# Shaping a minibinder against the GldH lipoprotein

The starting design was a 64-residue minibinder, modelled with one strand running along a sheet edge of its target and a helix resting on the neighbouring surface. The target was the gliding motility lipoprotein GldH from Bacteroidota.

Target sequence: MRIYSFLCLSLFSILMISCQTNDVFNGMEKIPNAKWNNNHQVTFQTFIQDTLVPLDVYVQLRNNQYYPYSNIYLFLTTISPDRTTYRDTLECILASPEGQWLGKRTGTVFESRFLIKHNVLFARSGPYVFKISHGMRESEITGIIGVGFRISKPKTN

Starting binder sequence: MKPFDLRYVKAEDDEFDDFREFLEERLKTADEKTKERIRKLLEILDEVEKKGEALYVYGLDDIV

Here is the predicted structure of the unmutated complex.
């Protein structure tokens, strides 16, 4: 009886581990010392195989309380497998007009996720490269702790 | 295929209808594997148009 109980617990744990997510890619890069120079392109690479599934693309940001602005401008560069290059300019709102951080608080860090493109088809199968740099007036900004990139299937309501 | 390497096509734009027409014309001459891919893409266009949304496309040539 106890041997079967251990086997059942192990089976249950395996089933819990196999939970599916909608993520095709989810990556996060730490910004050393929360000092981000505009020549630092945070770079993500993933192989995209399924070309007939509309996907959602997100940028993720982690800031501390010392980030001095309510927003941030980002440049996203997308390099497709054929080396065609696409550039986008993004404005990400990090704080309310009243100065309240909008990100989810985790300790001393505020985490935000921004849907930047809805219904994306990556028609060319293969390796894609995504590069993110800031477009603020200052060459080096302080208070951004992490920069992330996420590709997922669209959420259903 | 440069004229149809679309990056962003709103359901309300002429380019959306041009893209649909291109796919429908290509369907006449494509092999069966490519026809299946085109039919799936036309279904996606129908859903995008129904919702009044838009579609981003990177690298169309691999579809058709």
């Amino acid at each position: 009886m106890r041997i079967y109980s251990f086997l059942c617990l192990s089976l249950f744990s395996i089933l819990m581990i196999s939970c599916q997510t909608n993520d095709v890619f989810n990556g996060m890069e730490k910004i050393p010392n929360a000092k981000w120079n505009n020549n630092h392109q945070v770079t993500f690479q993933t192989f995209i195989q399924d070309t007939l599934v509309p996907l959602d693309v997100y940028v993720q940001l982690r800031n501390n309380q010392y980030y001095p602005y309510s927003n941030i401008y980002l440049f996203l560069t997308t390099i497709s497998p054929d080396r065609t290059t696409y550039r986008d300019t993004l404005e990400c709102i990090l704080a309310s007009p009243e100065g309240q951080w909008l990100g989810k608080r985790t300790g001393t860090v505020f985490e935000s996720r921004f849907l930047i493109k809805h219904n994306v088809l990556f028609a060319r199968s293969g390796p894609y490269v995504f590069k993110i740099s800031h477009g603020m007036r200052e060459s080096e900004i302080t208070g951004i702790i992490g920069v992330g990139f996420r590709i997922s299937k669209p959420k259903t309501n | 295929m440069k004229p149809f390497d679309l990056r962003y096509v709103k359901a309300e734009d002429d380019e959306f209808d041009d893209f649909r027409e291109f796919l429908e014309e290509r369907l006449k001459t494509a092999d069966e594997k490519t026809k299946e891919r085109i039919r799936k893409l036309l279904e996606i266009l129908d859903e995008v148009e129904k919702k009044g949304e838009a579609l981003y496309v990177y690298g169309l040539d691999d579809i058709v």

In the binder's second strand, Tyr56 and Tyr58 formed backbone hydrogen bonds with target Asn119, Leu121 and Ala123. Binder Arg37, Lys40 and Ile44, in the second helix, gathered around target Leu52, while the binder's tail lay against target Leu52, Ala123 and Arg124.

All structures and binding effects described here were computed, not measured. Each step made one or more replacements in the baseline, meaning the best binder so far, and these were carried forward only where stated.

## The paired strand and its flanking loops

Step 1 combined p.Arg7Leu/p.Leu55Asn/p.Ile63Leu. Arg7, in a loop, had rested on target Tyr86, Leu55 in the strand on target Asn119 and Leu121, and Ile63 in the tail on target Leu52 and Ala123. The variant ranked far worse and could not be placed reliably on the target. Putting a polar amide beside a target leucine may have been costly, but the effects of the replacements could not be separated.

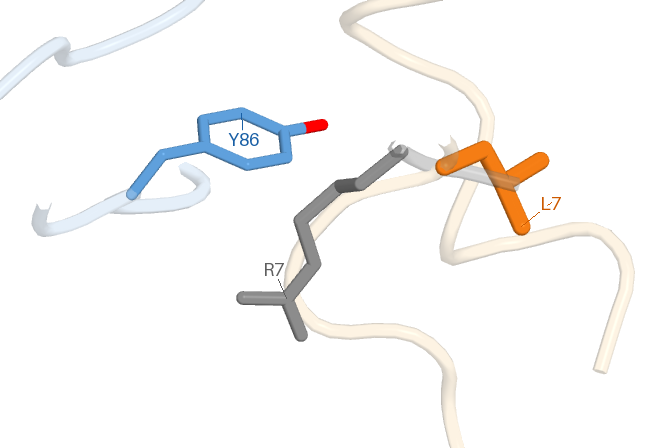
Binder p.Arg7Leu is shown near target Tyr86, with the old side chain in gray, the new one in orange and the target in blue. Throughout, dashed lines are the polar contacts of just the one model drawn; the description keeps to bonds found in a majority of the models.

In step 2, p.Asp61Glu lengthened an acidic tail residue that had only grazed target Arg124. Predicted affinity was essentially unchanged, and the baseline stood. The glutamate found no lasting partner, consistent with a position at the margin of the interface.

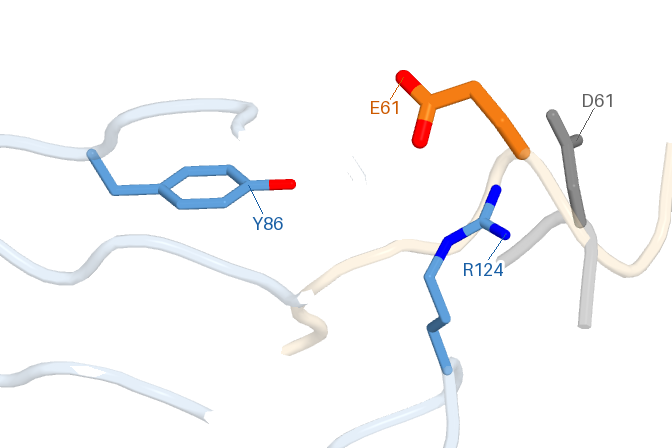
Binder p.Asp61Glu is shown with target Tyr86 and Arg124.

Step 3, p.Glu53Val, altered the loop leading into the strand, where the glutamate had hydrogen-bonded to target His118 and Asn119. Computed binding went down sharply, and no dependable bound arrangement emerged. Valine's side chain cannot form hydrogen bonds, so the loop probably lost a polar anchor.

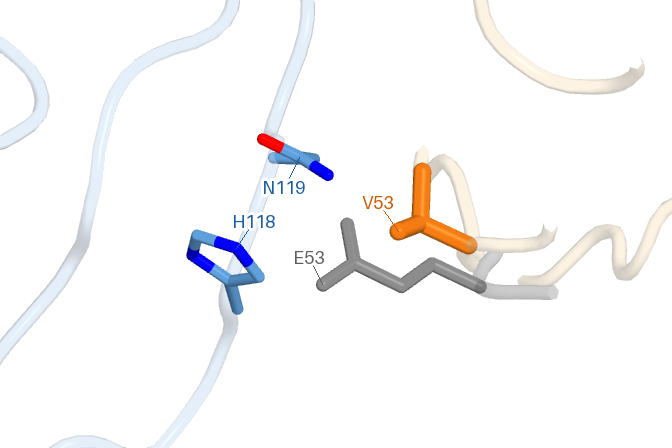
Binder p.Glu53Val appears beside target His118 and Asn119.

Step 4 made p.Val57Ile within the strand, where valine had lightly brushed target Leu121 and Ala123. Predicted affinity increased, and the variant became the baseline. Isoleucine made only glancing contact with target Leu121. Both side chains are beta-branched and suit a strand, and the contacts did not explain the gain.

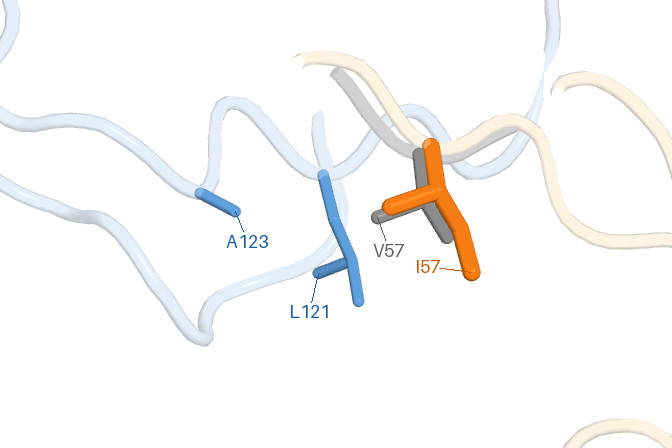
Binder p.Val57Ile is drawn with target Leu121 and Ala123.

## The hydrophobic patch and the tail

Step 5 introduced p.Ile44Ala in the second helix, where isoleucine had spanned target Leu52, Pro54 and Leu121. The variant was predicted to bind much more weakly. Alanine reached only Leu121, and binder Ile63 lost its hold on target Leu52 and Ala123. A methyl group was probably too small to cover this nonpolar patch.

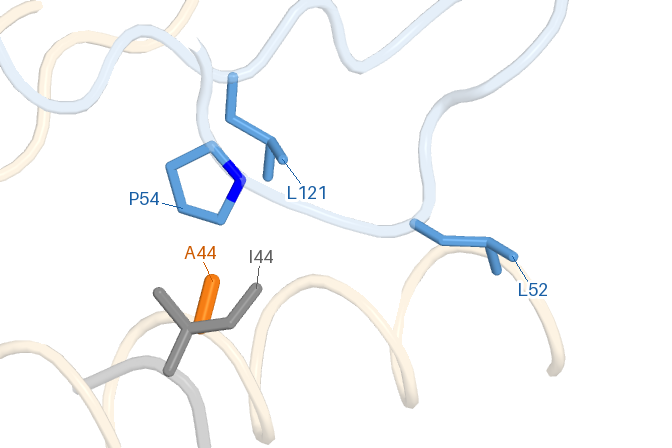
Binder p.Ile44Ala is shown with target Leu52, Pro54 and Leu121.

Step 6 repeated p.Asp61Glu, now with Ile57 present and the aspartate making no consistent target contact. Computed binding went up, and Glu61 was kept. The glutamate had no consistent contact either, so the contacts offered no explanation. Comparison with step 2 showed that one replacement can rank differently on closely related baselines.

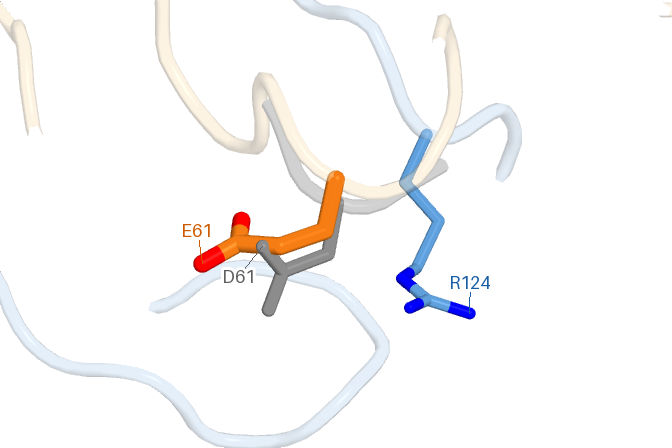
Binder p.Asp61Glu appears with target Arg124.

In step 7, p.Leu55Gln changed the strand residue that had lain against target Asn119 and Leu121. Predicted affinity decreased steeply, and the binder's position became uncertain. Together with the asparagine in step 1, this suggested that position 55 needs a nonpolar side chain, since shielding an amide from water is costly unless it finds hydrogen-bond partners.

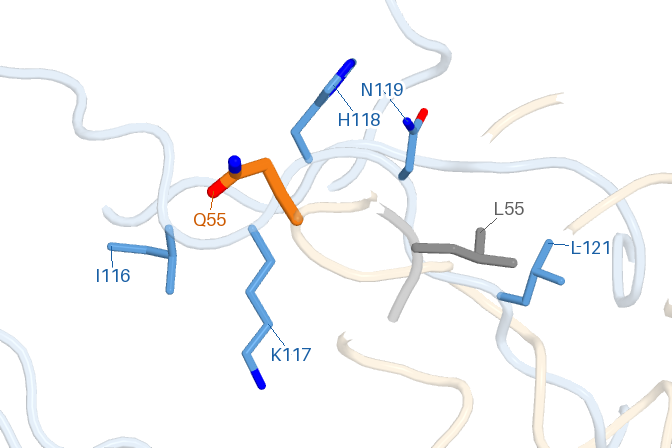
The p.Leu55Gln variant is overlaid on the earlier design's pose, beside target Ile116, Lys117, His118, Asn119 and Leu121.

## The sheet face and adjoining loops

Step 8 brought together p.Tyr56His/p.Ile57Val/p.Gly59Tyr. Besides pairing through its backbone, Tyr56 had leaned on target Lys117 and Val120. Ile57 had skimmed target Leu121, and Gly59 target Tyr86 and Ala123. The combination ranked worse. His56 kept the pairing and the Val120 contact but lost Lys117, while Val57 settled against Leu121. Tyr59 hydrogen-bonded to target Ser80 and Asp82 and touched Ala123 and Arg124. These additions may have failed to offset the smaller ring at 56 or the loss of glycine's flexibility.

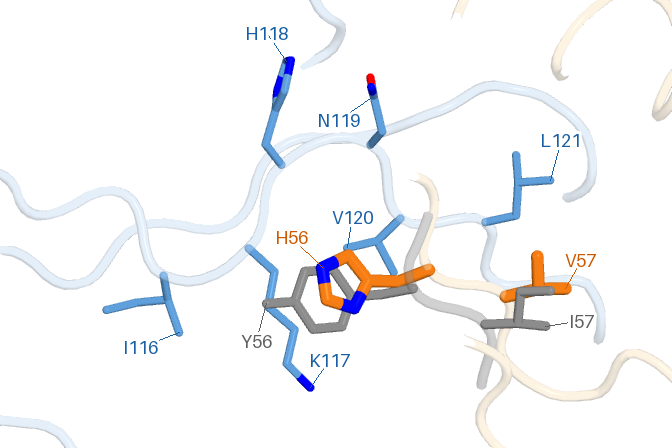
Binder p.Tyr56His/p.Ile57Val is shown along target residues Ile116 to Leu121.

Step 9 paired p.Ala54Thr/p.Asp62Ala, in the loops at either end of the strand. The backbone of Ala54 had hydrogen-bonded to target Asn119, and Asp62 had touched target Ala123 and formed a salt bridge with Arg124. The pair was predicted to strengthen binding and entered the baseline. Thr54 preserved the backbone bond, Ala62 still lay against Ala123 and Arg124, and binder Glu61 took over the salt bridge. That handover may have made Asp62 dispensable, although neither replacement could be credited alone.

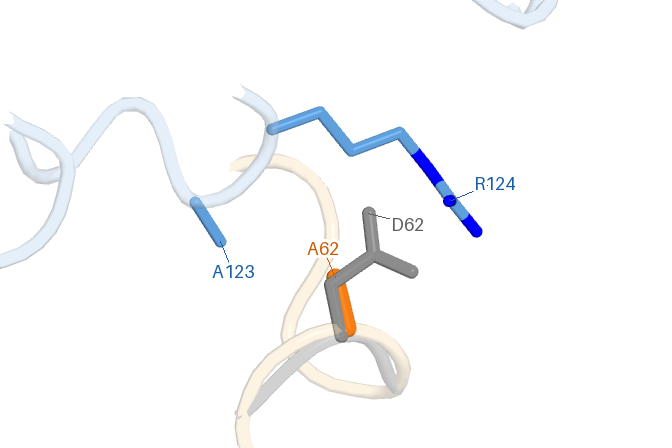
Binder p.Asp62Ala is drawn beside target Ala123 and Arg124.

Step 10 applied p.Pro3Glu/p.Leu27Met/p.Tyr58Leu. Pro3, near the amino terminus, and Leu27, in the first helix, had no regular target partners. Tyr58 had covered target Thr78, Tyr86, Val120 and Phe122 and hydrogen-bonded to Asp88 and Lys117. The variant was predicted to bind more tightly, and all three replacements were retained.

Glu3 and Met27 stayed out of the interface. Leu58 kept the backbone pairing and touched target Tyr86 and Phe122. Binder Arg7 gained a backbone hydrogen bond to target Tyr86, binder Tyr8 came against that same residue, and binder Glu53 nestled against target His118. The smaller leucine may have let its neighbours fit more closely, though this step did not isolate it.

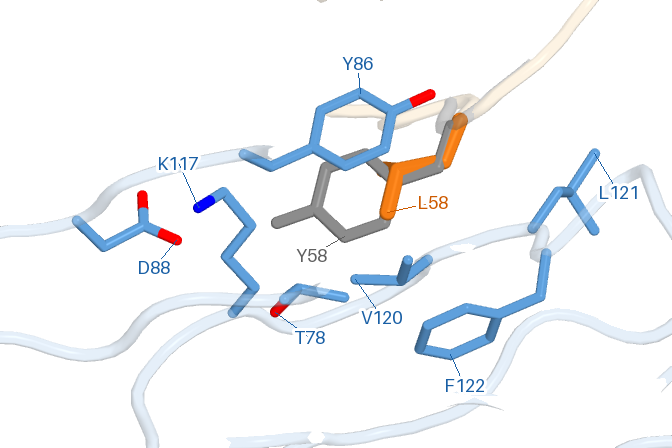
Binder p.Tyr58Leu is shown among target Thr78, Tyr86, Asp88, Lys117, Val120 and Phe122.

In step 11, p.Val48Tyr enlarged a second-helix residue that had scarcely reached target Asn119. Computed binding went down markedly. Tyr48 met target Pro54 and Asn119, but binder Ile44 lost Pro54, Arg37 lost target Leu52, and Tyr8 lost target Tyr86. The bulky ring probably made its contacts by displacing more useful ones.

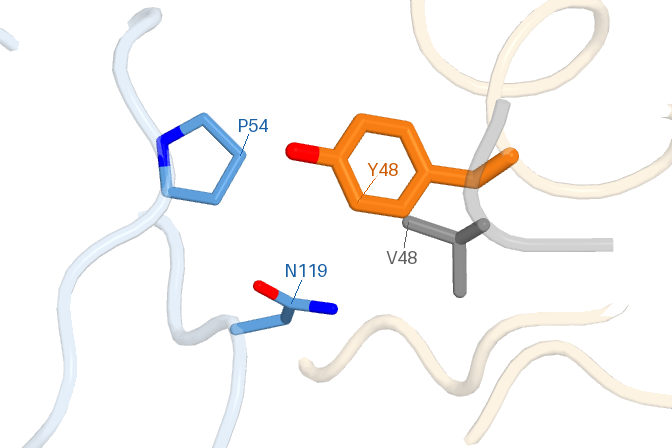
Binder p.Val48Tyr appears with target Pro54 and Asn119.

Step 12 tested p.Arg7Pro/p.Tyr56Asp. Arg7 had bonded through its backbone to target Tyr86, and the Tyr56 ring had lain across target Lys117, His118 and Val120. This design ranked far worse. The binder shifted, Pro7 had no stable contact, and the bridge from binder Glu61 to target Arg124 broke. Asp56 kept its backbone pairing but packed only against Val120. Lost aromatic surface and proline's restricted backbone were both plausible causes.

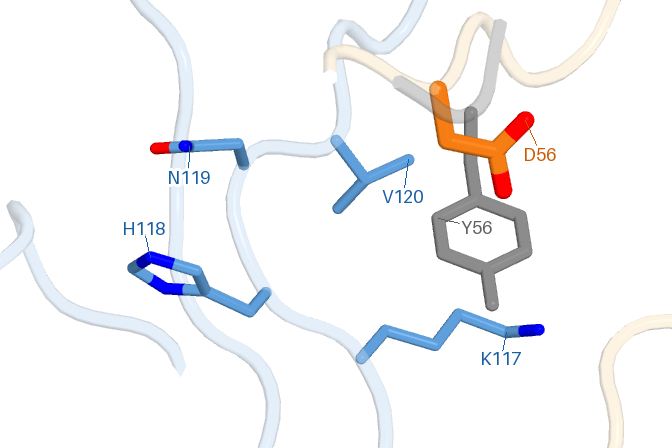
Binder p.Tyr56Asp is shown with target Lys117, His118, Asn119 and Val120.

Step 13, p.Arg7Ile/p.Leu58Ser, changed residues that had both engaged target Tyr86, with Leu58 also touching target Phe122. Predicted affinity decreased greatly. Ile7 made no persistent contact, Ser58 kept only its backbone pairing, and binder Tyr8 left Tyr86. Strand pairing seemed insufficient without nonpolar cover over the target's aromatic rings, although Ile7 may have shared the blame.

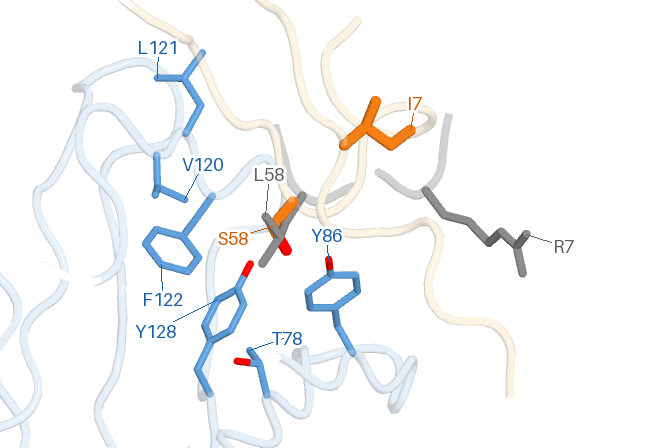
Binder p.Arg7Ile/p.Leu58Ser is drawn with target residues including Thr78, Tyr86, Val120 and Phe122.

Step 14 combined p.Arg7Lys/p.Leu58Glu/p.Gly59Asn. Arg7 and Gly59 had made backbone hydrogen bonds to target Tyr86, while Leu58 had rested on it and on target Phe122. The set was predicted to weaken binding severely. In a shifted pose, Glu58 hydrogen-bonded to target Tyr86, Tyr128 and the backbone of Ala123, but Lys7 disengaged, Asn59 made only faint contact, and the Glu61 salt bridge disappeared. The new bonds may not have repaid the cost of placing a charge among aromatic residues.

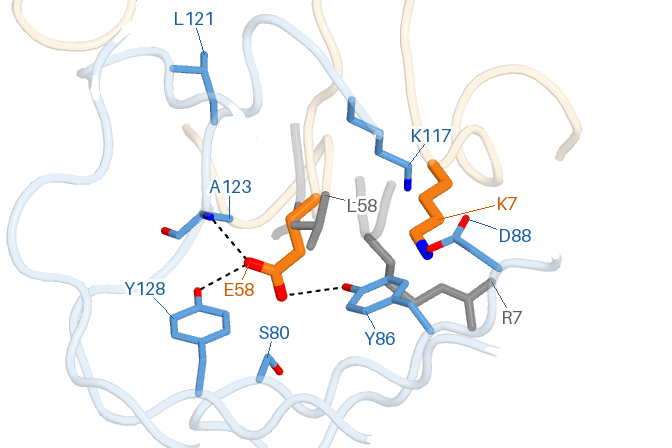
Binder p.Arg7Lys/p.Leu58Glu appears with target residues including Tyr86, Leu121, Ala123 and Tyr128.

## Both sides of the paired strand

Step 15 introduced p.Arg37Phe/p.Leu55Phe/p.Leu60Met. Arg37 had contacted target Leu52, Leu55 had sat on target Asn119 and Leu121, and Leu60, in the tail, had grazed target Ala123. Computed binding went down substantially. Phe37 reached both Leu52 and Ala123, and Phe55 and Met60 kept their predecessors' partners. However, binder Ile44 lost target Pro54, and binder Glu53 no longer packed against target His118. The added rings may have crowded the interface, suggesting that shape mattered as well as hydrophobicity.

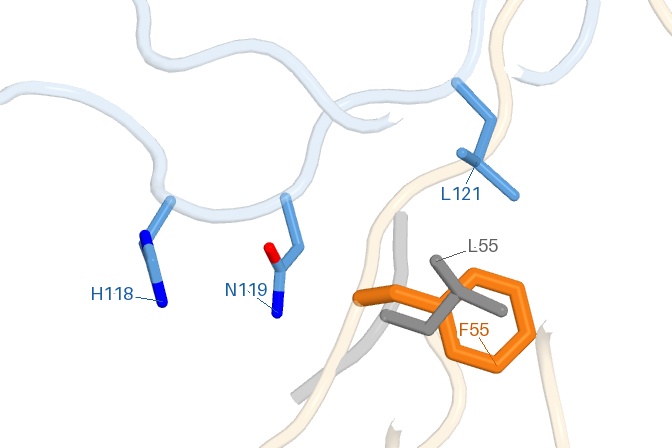
Binder p.Leu55Phe is shown beside target His118, Asn119 and Leu121.

In step 16, p.Met27Leu/p.Ile57Val restored two starting residues. Met27 had lain outside the interface, and Ile57 by now rested on target Leu121. Predicted affinity stayed about the same, and the baseline was left unchanged. Leu27 remained clear of the target, Val57 kept the Leu121 contact, and binder Arg7 gained a hydrogen bond to target Thr84. The advantage of isoleucine in step 4 therefore appeared to depend on context.

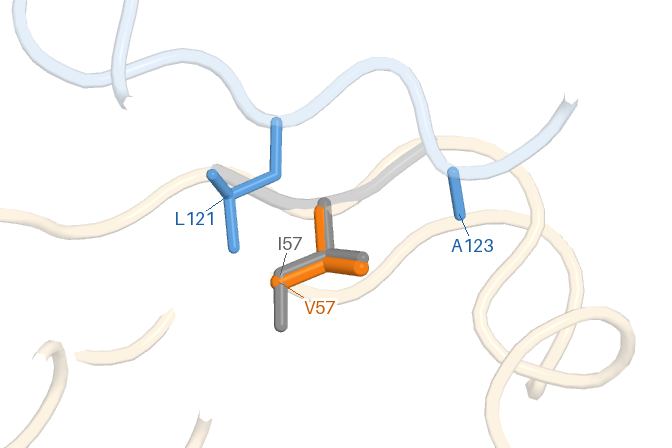
Binder p.Ile57Val is drawn with target Leu121 and Ala123.

Step 17 made p.Ile44Asn, at the helix position that had covered target Leu52, Pro54 and Leu121. The variant was predicted to bind far more weakly. Asn44 hydrogen-bonded to the backbone of Leu52 and touched Pro54 but lost Leu121, while binder Arg7 and Tyr8 lost their contacts with target Tyr86. As with alanine, the likely fault was incomplete nonpolar coverage of the patch.

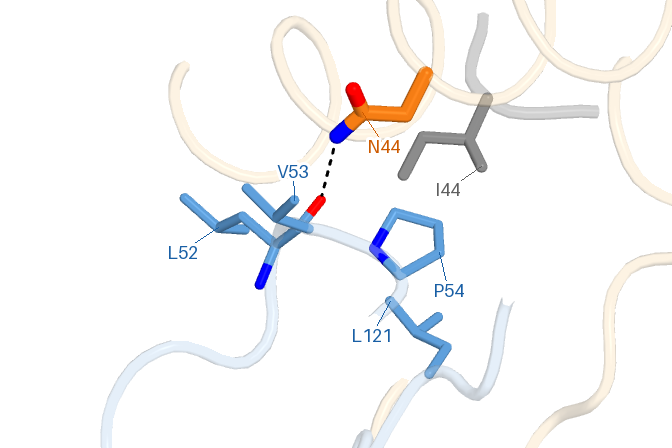
Binder p.Ile44Asn appears among target Leu52, Val53, Pro54 and Leu121.

Step 18, p.Leu58Phe, placed a ring where leucine had touched target Tyr86 and Phe122. The design ranked worse. Phe58 additionally reached target Thr78 and Val120, but the contacts that binder Arg7, Tyr8 and Glu53 had gained in step 10 disappeared. This single replacement supported the inference that a ring here hinders the fit of other residues.

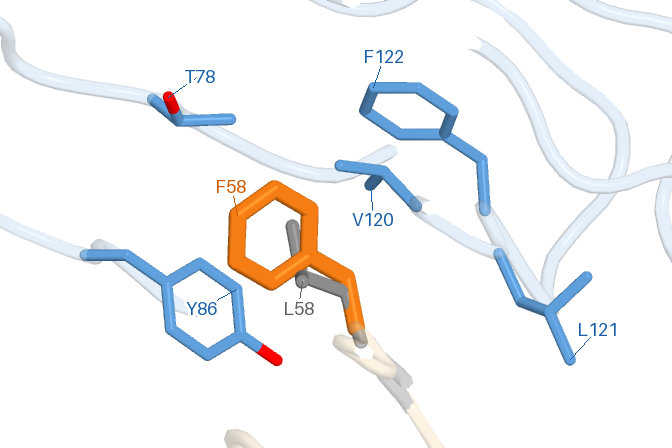
Binder p.Leu58Phe is shown with target Thr78, Tyr86, Val120, Leu121 and Phe122.

## The whole interface

The best design was the baseline established in step 10, which ranked far better than the start and had a confidently predicted interface. It carried p.Pro3Glu/p.Leu27Met/p.Ala54Thr/p.Val57Ile/p.Tyr58Leu/p.Asp61Glu/p.Asp62Ala.

Final binder sequence: MKEFDLRYVKAEDDEFDDFREFLEERMKTADEKTKERIRKLLEILDEVEKKGETLYILGLEAIV

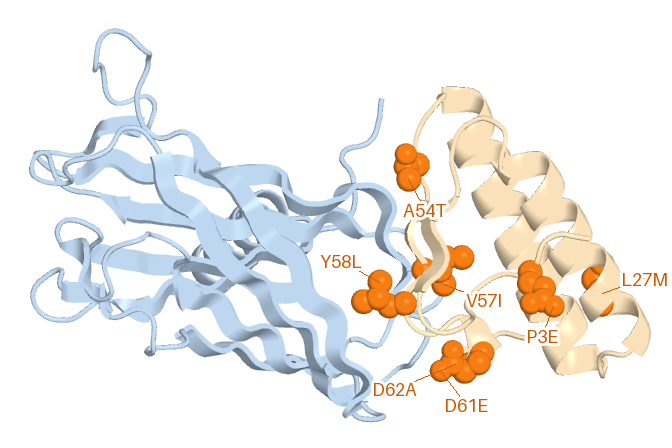
The final complex is shown with the target in pale blue, the binder in pale orange and the side chains that differ from the start as orange spheres.

The predictions favored a binder that paired its backbone at positions 56 and 58 with target Asn119, Leu121 and Ala123, and supported that pairing with well-fitted side chains. On one side, they preferred isoleucine at 44 over target Leu52, Pro54 and Leu121, leucine at 55, isoleucine or valine at 57, and a compact residue at 48. On the other, they preferred leucine at 58 against target Tyr86 and Phe122, and tyrosine at 56, although the evidence for tyrosine came only from combined replacements.

At the rim, the favored design kept Glu53 hydrogen-bonded to target His118 and Asn119, Arg7 and Tyr8 against target Tyr86, and an acidic tail residue near target Arg124. The predictions disfavored designs with small or polar residues at binder positions 44, 55 or 58, valine at 53, or added rings at 48 or 58. New contacts generally brought no predicted benefit when they came at the expense of the existing fit.